# A minibinder against TsaE

The starting design is a 69-residue minibinder against TsaE, a tRNA threonylcarbamoyladenosine biosynthesis protein from Verrucomicrobiota.

Target sequence: MDFEGAARRLRAGFVSSSAAEASGFAADFARTLPADFAISLSGDLGTGKTNFVKGIARGLGITETVKSPSFNIFCVYEIPGGGRLAHIDAYRLSSPEAFDNLLVDEVAPPPRILCVEWPEAVEPALPEIGARLKFSIGADGRHCVKLVD

Starting binder: QIEYEERLARFRVLKDGKTVEREAELRVPADGSFGEAELDNVRAALKLSDDEEIRGLAHFSSGDIAVIL

Structure prediction before any mutation:
Amino acid sequence: MDFEGAARRLRAGFVSSSAAEASGFAADFARTLPADFAISLSGDLGTGKTNFVKGIARGLGITETVKSPSFNIFCVYEIPGGGRLAHIDAYRLSSPEAFDNLLVDEVAPPPRILCVEWPEAVEPALPEIGARLKFSIGADGRHCVKLVD
Amino acid sequence: QIEYEERLARFRVLKDGKTVEREAELRVPADGSFGEAELDNVRAALKLSDDEEIRGLAHFSSGDIAVIL
């Protein structure tokens, strides 16, 4: 699967019946990404944002356990073969300035893959986003991930 | 019931546009987890004064820690 194929599935709404199915797709998606890429992940609590980042990390060959970052803490993972994954949960950041204060470009300089959960309040401070993902639960109870640009 | 251990940790302390590297013993969960609960241990390891506030922290998979004051 290439990036265009993954993007096409995400634009249509990728529906999964299990956490493992969703993280498996995320791993395939991650293998298509360039070394410098940013992803925003929006959606309510429990819709699978962090599980998707776990899949991305696995697809990049990262073996460490990925957990949701805490307030004012973000996690940086070294990618086997080069590069970094930076994972930020912006839920408790109330402004673009609060995001700027994390000094992401000094701590995890490009090229890196950046995943930002809860991007809404910090949107003006984010770098160019290559994939804007919306997470939801459908009427049938299944989780959906949709690329919304 | 998280078990803790002490390990020598490398810190990058970012303050006022400057970066200072330091090493200190840090008390961390043995299972490799790291979250908000560990901020007090970071303050103790770096001997931060009461008026120094941690504005942000990056935990690296290497075990290194960047601390933004």

The binder's third strand pairs with a target strand, with backbone hydrogen bonds running from Leu57, His59 and the adjoining Ser61 to target Asn72, Phe74 and Val76. Binder helix 1 rests against target Phe71 and Ile73, while binder Phe60, Ala66 and Ile68 cover a hydrophobic patch formed by target Val76, Leu103 and Val107.

All structures and outcomes here are computed predictions, with no lab measurement behind them. Each variant changes the baseline, meaning the best binder so far.

## L14V, G35E and G56K

Leu14 in strand 1 contacts target Leu103 and Glu106. Loop residue Gly35 grazes target Ser70 and Ile73, and Gly56 in strand 3 grazes target Asn72 and Leu102. With these changes, the binder is predicted to bind far less strongly. No reliable pose emerges, perhaps because long, charged side chains do not fit where the glycines sit.

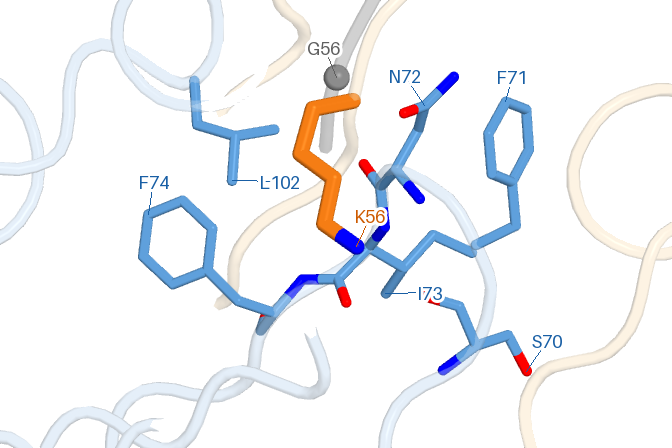
G56K overlaid on the baseline pose near target Ser70 to Phe74 and Leu102, with the old residue gray, the new one orange and target residues blue. Only one of the repeated predictions is pictured each time, with dashes for its possible hydrogen bonds; the text counts only contacts that most of the models share.

## G35F, R55E and F60L

Gly35 lies beside target Ile73. In strand 3, Arg55 hydrogen-bonds to target Asn101, and Phe60 covers target Val76 and Val107. The predicted effect is a large reduction in binding. The variant has no dependable placement; crowding at 35, a lost hydrogen bond or thinner hydrophobic cover could each contribute.

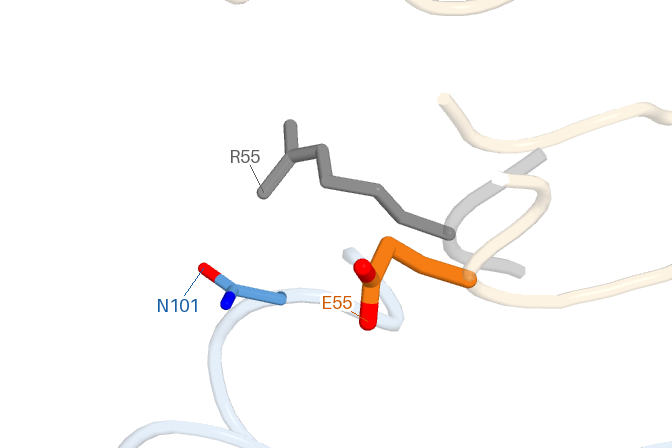
R55E beside target Asn101.

## F60L and A66N

Phe60 and Ala66, in strand 4, both lean on target Val107. The modelled grip loosens greatly, leaving no convincing pose. Shrinking one side chain and making its neighbor polar probably suits this greasy patch poorly.

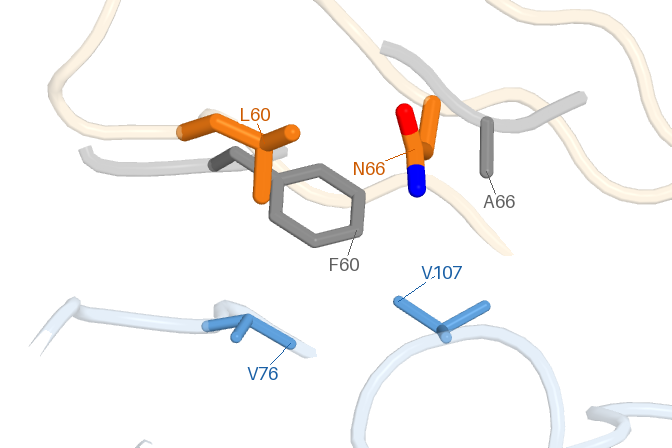
F60L and A66N with target Val76 and Val107.

## E36Q, E38L and H59M

In helix 1, Glu36 contacts target Phe71, while Glu38 has no steady partner. His59 pairs through its backbone with target Phe74 and Val76. Predicted affinity improves greatly, and this variant becomes the baseline.

Leu38 now meets target Ile73, Gln36 only brushes target Phe71, and Met59 keeps the strand pairing. Binder Ile54 and Arg55 gain backbone hydrogen bonds to target Asn72, while Leu14 eases off target Leu103. Burying target Ile73 and shedding two negative charges may both help, though no single change can be credited.

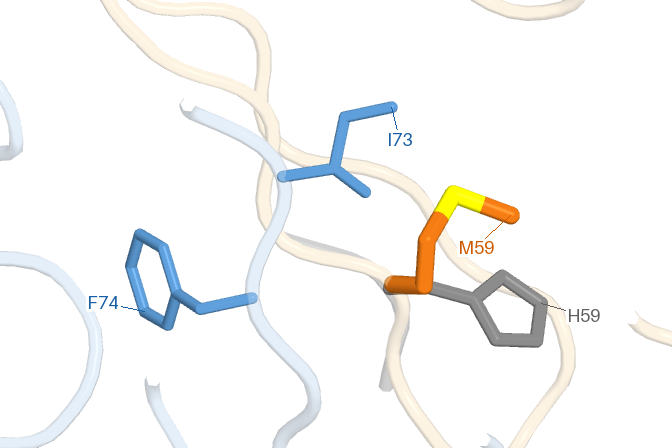
H59M with target Ile73 and Phe74.

## L14W and I54M

Leu14 now only skims target Leu103 and Glu106, and the backbone of loop residue Ile54 bonds to target Asn72. So changed, the binder is expected to bind less strongly. Trp14 lies against target Leu103, Glu106 and Val107, and Met54 keeps the bond, so the contacts do not explain the decline.

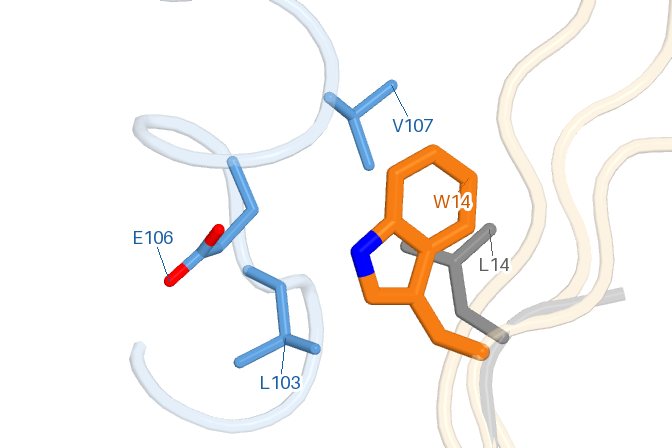
L14W with target Leu103, Glu106 and Val107.

## F60L

Phe60, over target Val76 and Val107, is changed alone. The computed effect is to reduce binding sharply, with no reliable pose. Leucine is also hydrophobic, so the ring's size and shape probably matter. This change could by itself account for both earlier losses that included it.

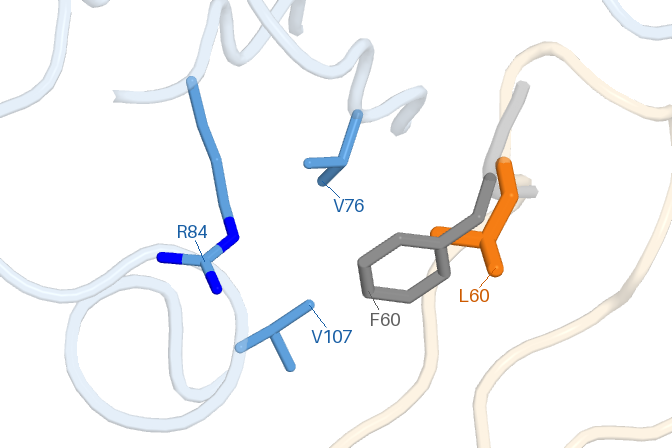
F60L with target Val76, Arg84 and Val107.

## S61H

Ser61, just past strand 3, touches target Glu64 and Tyr77 and pairs with the backbone of target Val76. The predicted grip loosens greatly. His61 keeps all these contacts, leaving the loss unexplained, although a bulky ring may strain this loop.

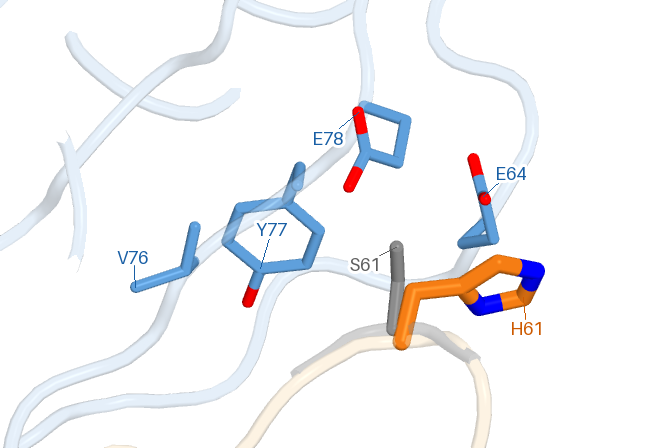
S61H with target Glu64, Val76, Tyr77 and Glu78.

## Q36R and G56A

Gln36 lightly touches target Phe71, as Gly56 does target Asn72 and Leu102. Predicted affinity declines. Arg36 stays marginal, Ala56 presses on target Leu102, and Met59 gains contact with target Ile73. Even a methyl at 56 may disturb the strand pairing, but the new charge at 36 could also be responsible.

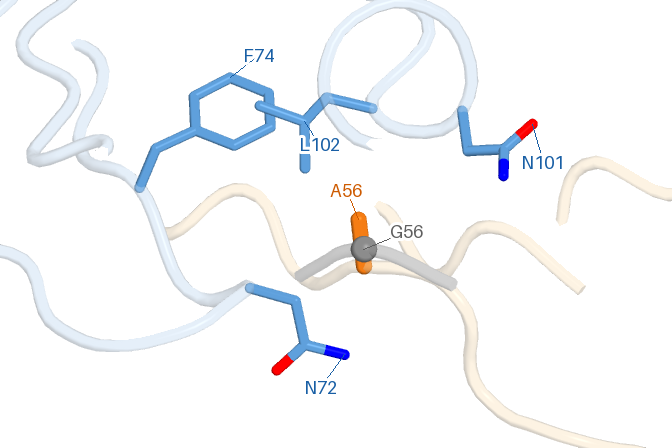
G56A with target Asn72, Phe74, Asn101 and Leu102.

## R12M

Arg12 in strand 1 just reaches target Val107. With methionine there, the binder is predicted to bind about as strongly, and the baseline stays. Met12 has no steady target contact, suggesting that this position contributes little.

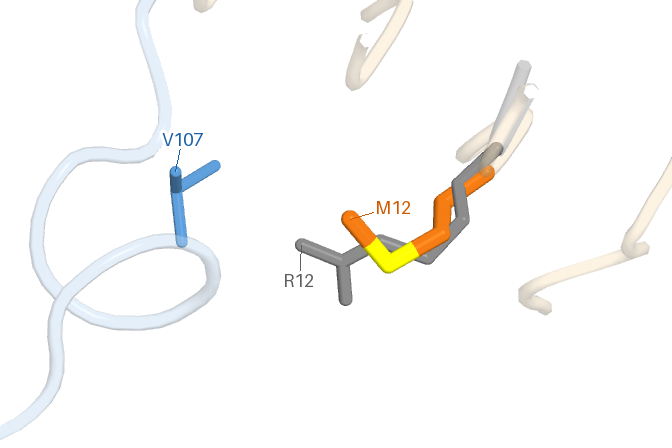
R12M near target Val107.

## F34L, G35I and R55T

Loop residue Phe34 sits against target Lys67, Ile73 and Cys75, and Gly35 skims target Phe71 and Ile73. Arg55 contacts target Asn101 and bonds through its backbone to target Asn72. Together the changes cut predicted binding sharply, and no trustworthy pose remains. Losing the ring or crowding position 35 may disrupt the loop, and threonine lacks arginine's reach.

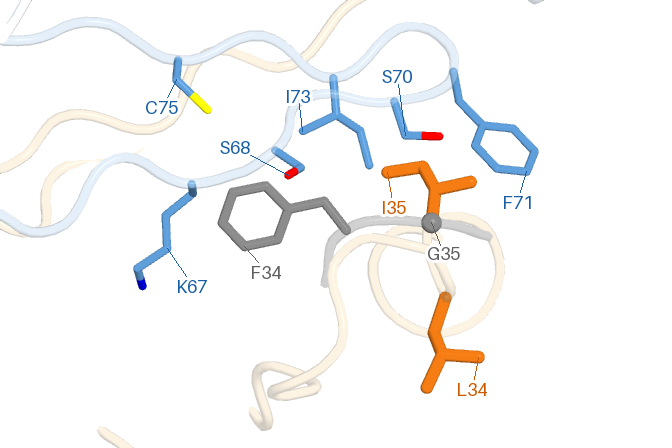
F34L and G35I overlaid on the baseline pose, with target Lys67, Ser68, Ser70, Phe71, Ile73 and Cys75.

## F34Y

This change adds a hydroxyl to the ring lying on target Lys67, Ile73 and Cys75. The modelled grip tightens, and Tyr34 joins the baseline. The ring keeps the same partners, while binder Gly32 gains a backbone hydrogen bond with target Ser68. Tyrosine may preserve the hydrophobic fit while settling the loop closer to the target backbone.

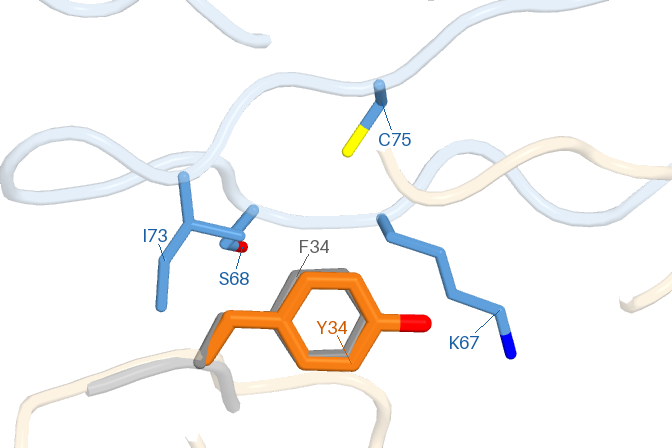
F34Y with target Lys67, Ser68, Ile73 and Cys75.

## S33T and I68V

Loop residue Ser33 has no steady contact in the baseline, and binder Ile68 in strand 4 rests on target Leu103. Predicted affinity improves, and both changes carry forward.

Thr33 grazes target Ser68, and Val68 still meets target Leu103. Tyr34 gains a backbone hydrogen bond with target Ser70, and Arg55 hydrogen-bonds to target Asn101 again. Branched threonine may stiffen the loop, or the smaller valine may let the sheet settle.

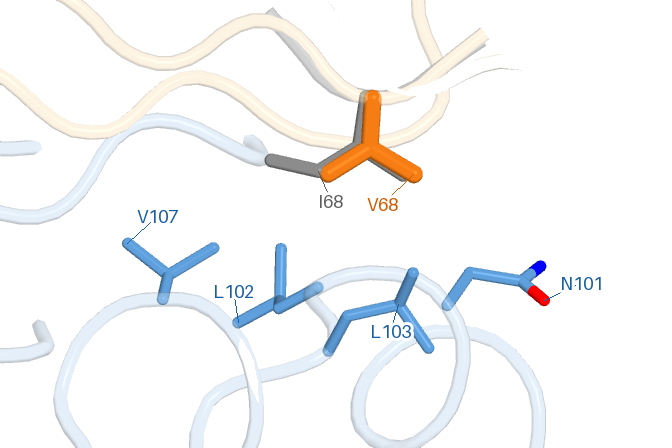
I68V with target Asn101, Leu102, Leu103 and Val107.

## Y34T and L38N

Tyr34 contacts target Lys67, Ile73 and Cys75 and pairs with the backbone of target Ser68 and Ser70. Leu38 also covers target Ile73. With both replaced, the binder is expected to bind far less strongly. It has no reliable pose, plausibly because smaller polar side chains leave that isoleucine uncovered.

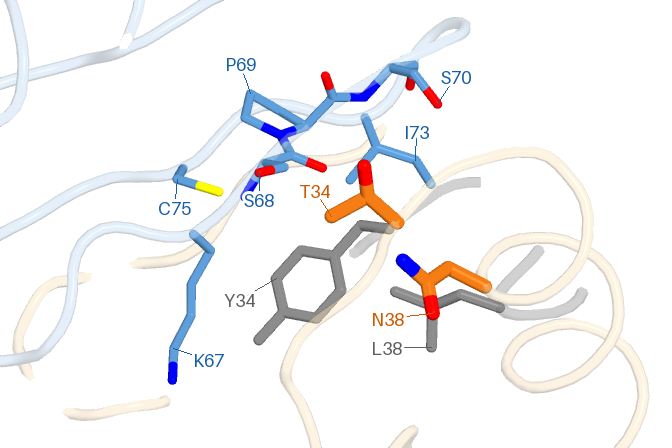
Y34T and L38N overlaid on the baseline pose, with target Lys67 to Ser70, Ile73 and Cys75.

## I54L and A58I

Ile54 bonds through its backbone to target Asn72, and Ala58 in strand 3 touches target Phe74. The predicted effect is to reduce binding. Leu54 keeps the bond and Ile58 reaches target Phe74, Val76 and Val107, but Leu38 loses target Ile73. Extra bulk at 58 may tilt the helix away.

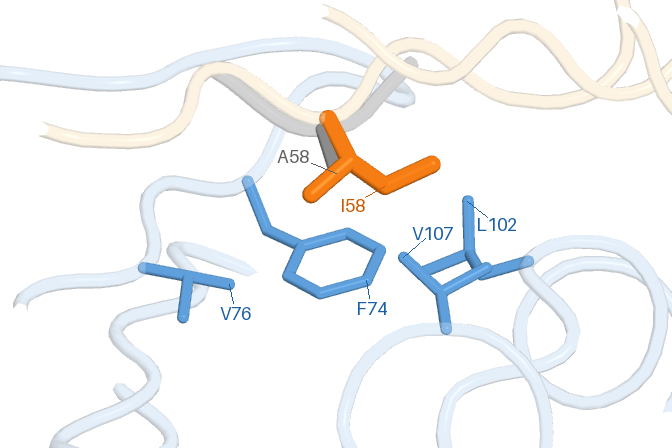
A58I with target Phe74, Val76, Leu102 and Val107.

## Y34F and G56V

Tyr34 holds its loop against target Lys67, Ser68, Ser70, Ile73 and Cys75, while Gly56 skims target Asn72, Asn101 and Leu102. The computed grip loosens greatly, with no dependable pose. Earlier baselines dock with Phe34, so crowding by Val56 is the likelier main cause.

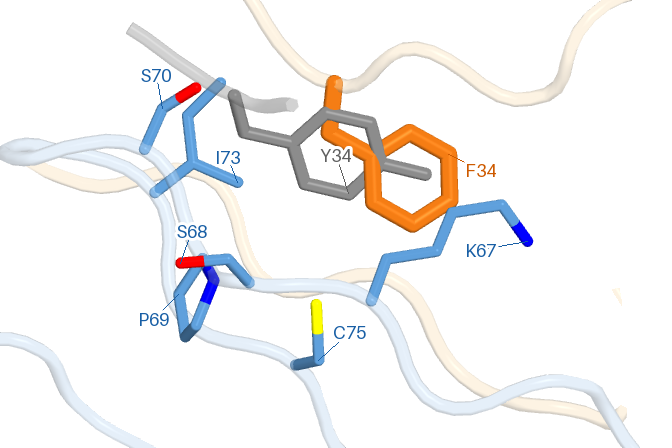
Y34F with target Lys67 to Ser70, Ile73 and Cys75.

## E53K

Glu53, in the loop before strand 3, has no steady target contact. Predicted affinity holds about steady, and the baseline is kept. Lys53 also finds no partner, which probably explains why reversing the charge matters so little.

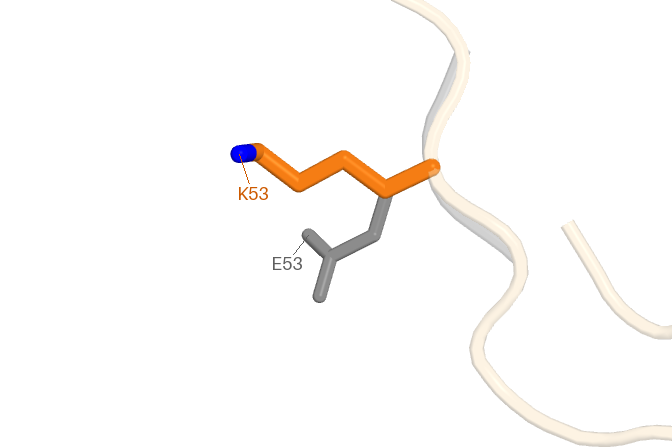
E53K, with no target residue close enough to draw.

## The best design and what the target favors

The best design carries S33T, F34Y, E36Q, E38L, H59M and I68V. Its interface is confidently modelled, and its predicted binding is far better than the starting design's.

Final binder: QIEYEERLARFRVLKDGKTVEREAELRVPADGTYGQALLDNVRAALKLSDDEEIRGLAMFSSGDIAVVL

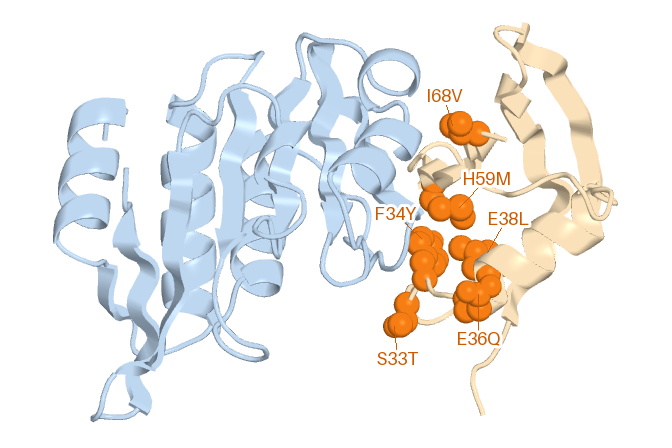
The whole final complex, with the target pale blue, the binder pale orange and side chains that differ from the start as orange spheres.

The predictions favor backbone pairing from binder positions 57, 59 and 61 to target Asn72, Phe74 and Val76, with hydrophobic cover on both sides. On one side, they favor phenylalanine at 60 over target Val76 and Val107, accompanied by small nonpolar residues at 66 and 68. On the other, they favor an aromatic at 34, preferably tyrosine, with Leu38 and Leu39 around target Ile73. Backbone bonds from binder Gly32 and Tyr34 to the target's Ser68–Ser70 loop extend the interface, as does Arg55 reaching target Asn101.

The clearest changes to avoid are leucine at 60 and histidine at 61. Variants that enlarge Gly35, Gly56, Ala58 or Leu14, or put small polar residues at 34 and 38, also fare worse in prediction, though none of those changes is tested alone. Added contact from a bigger side chain does not reliably improve predicted binding here.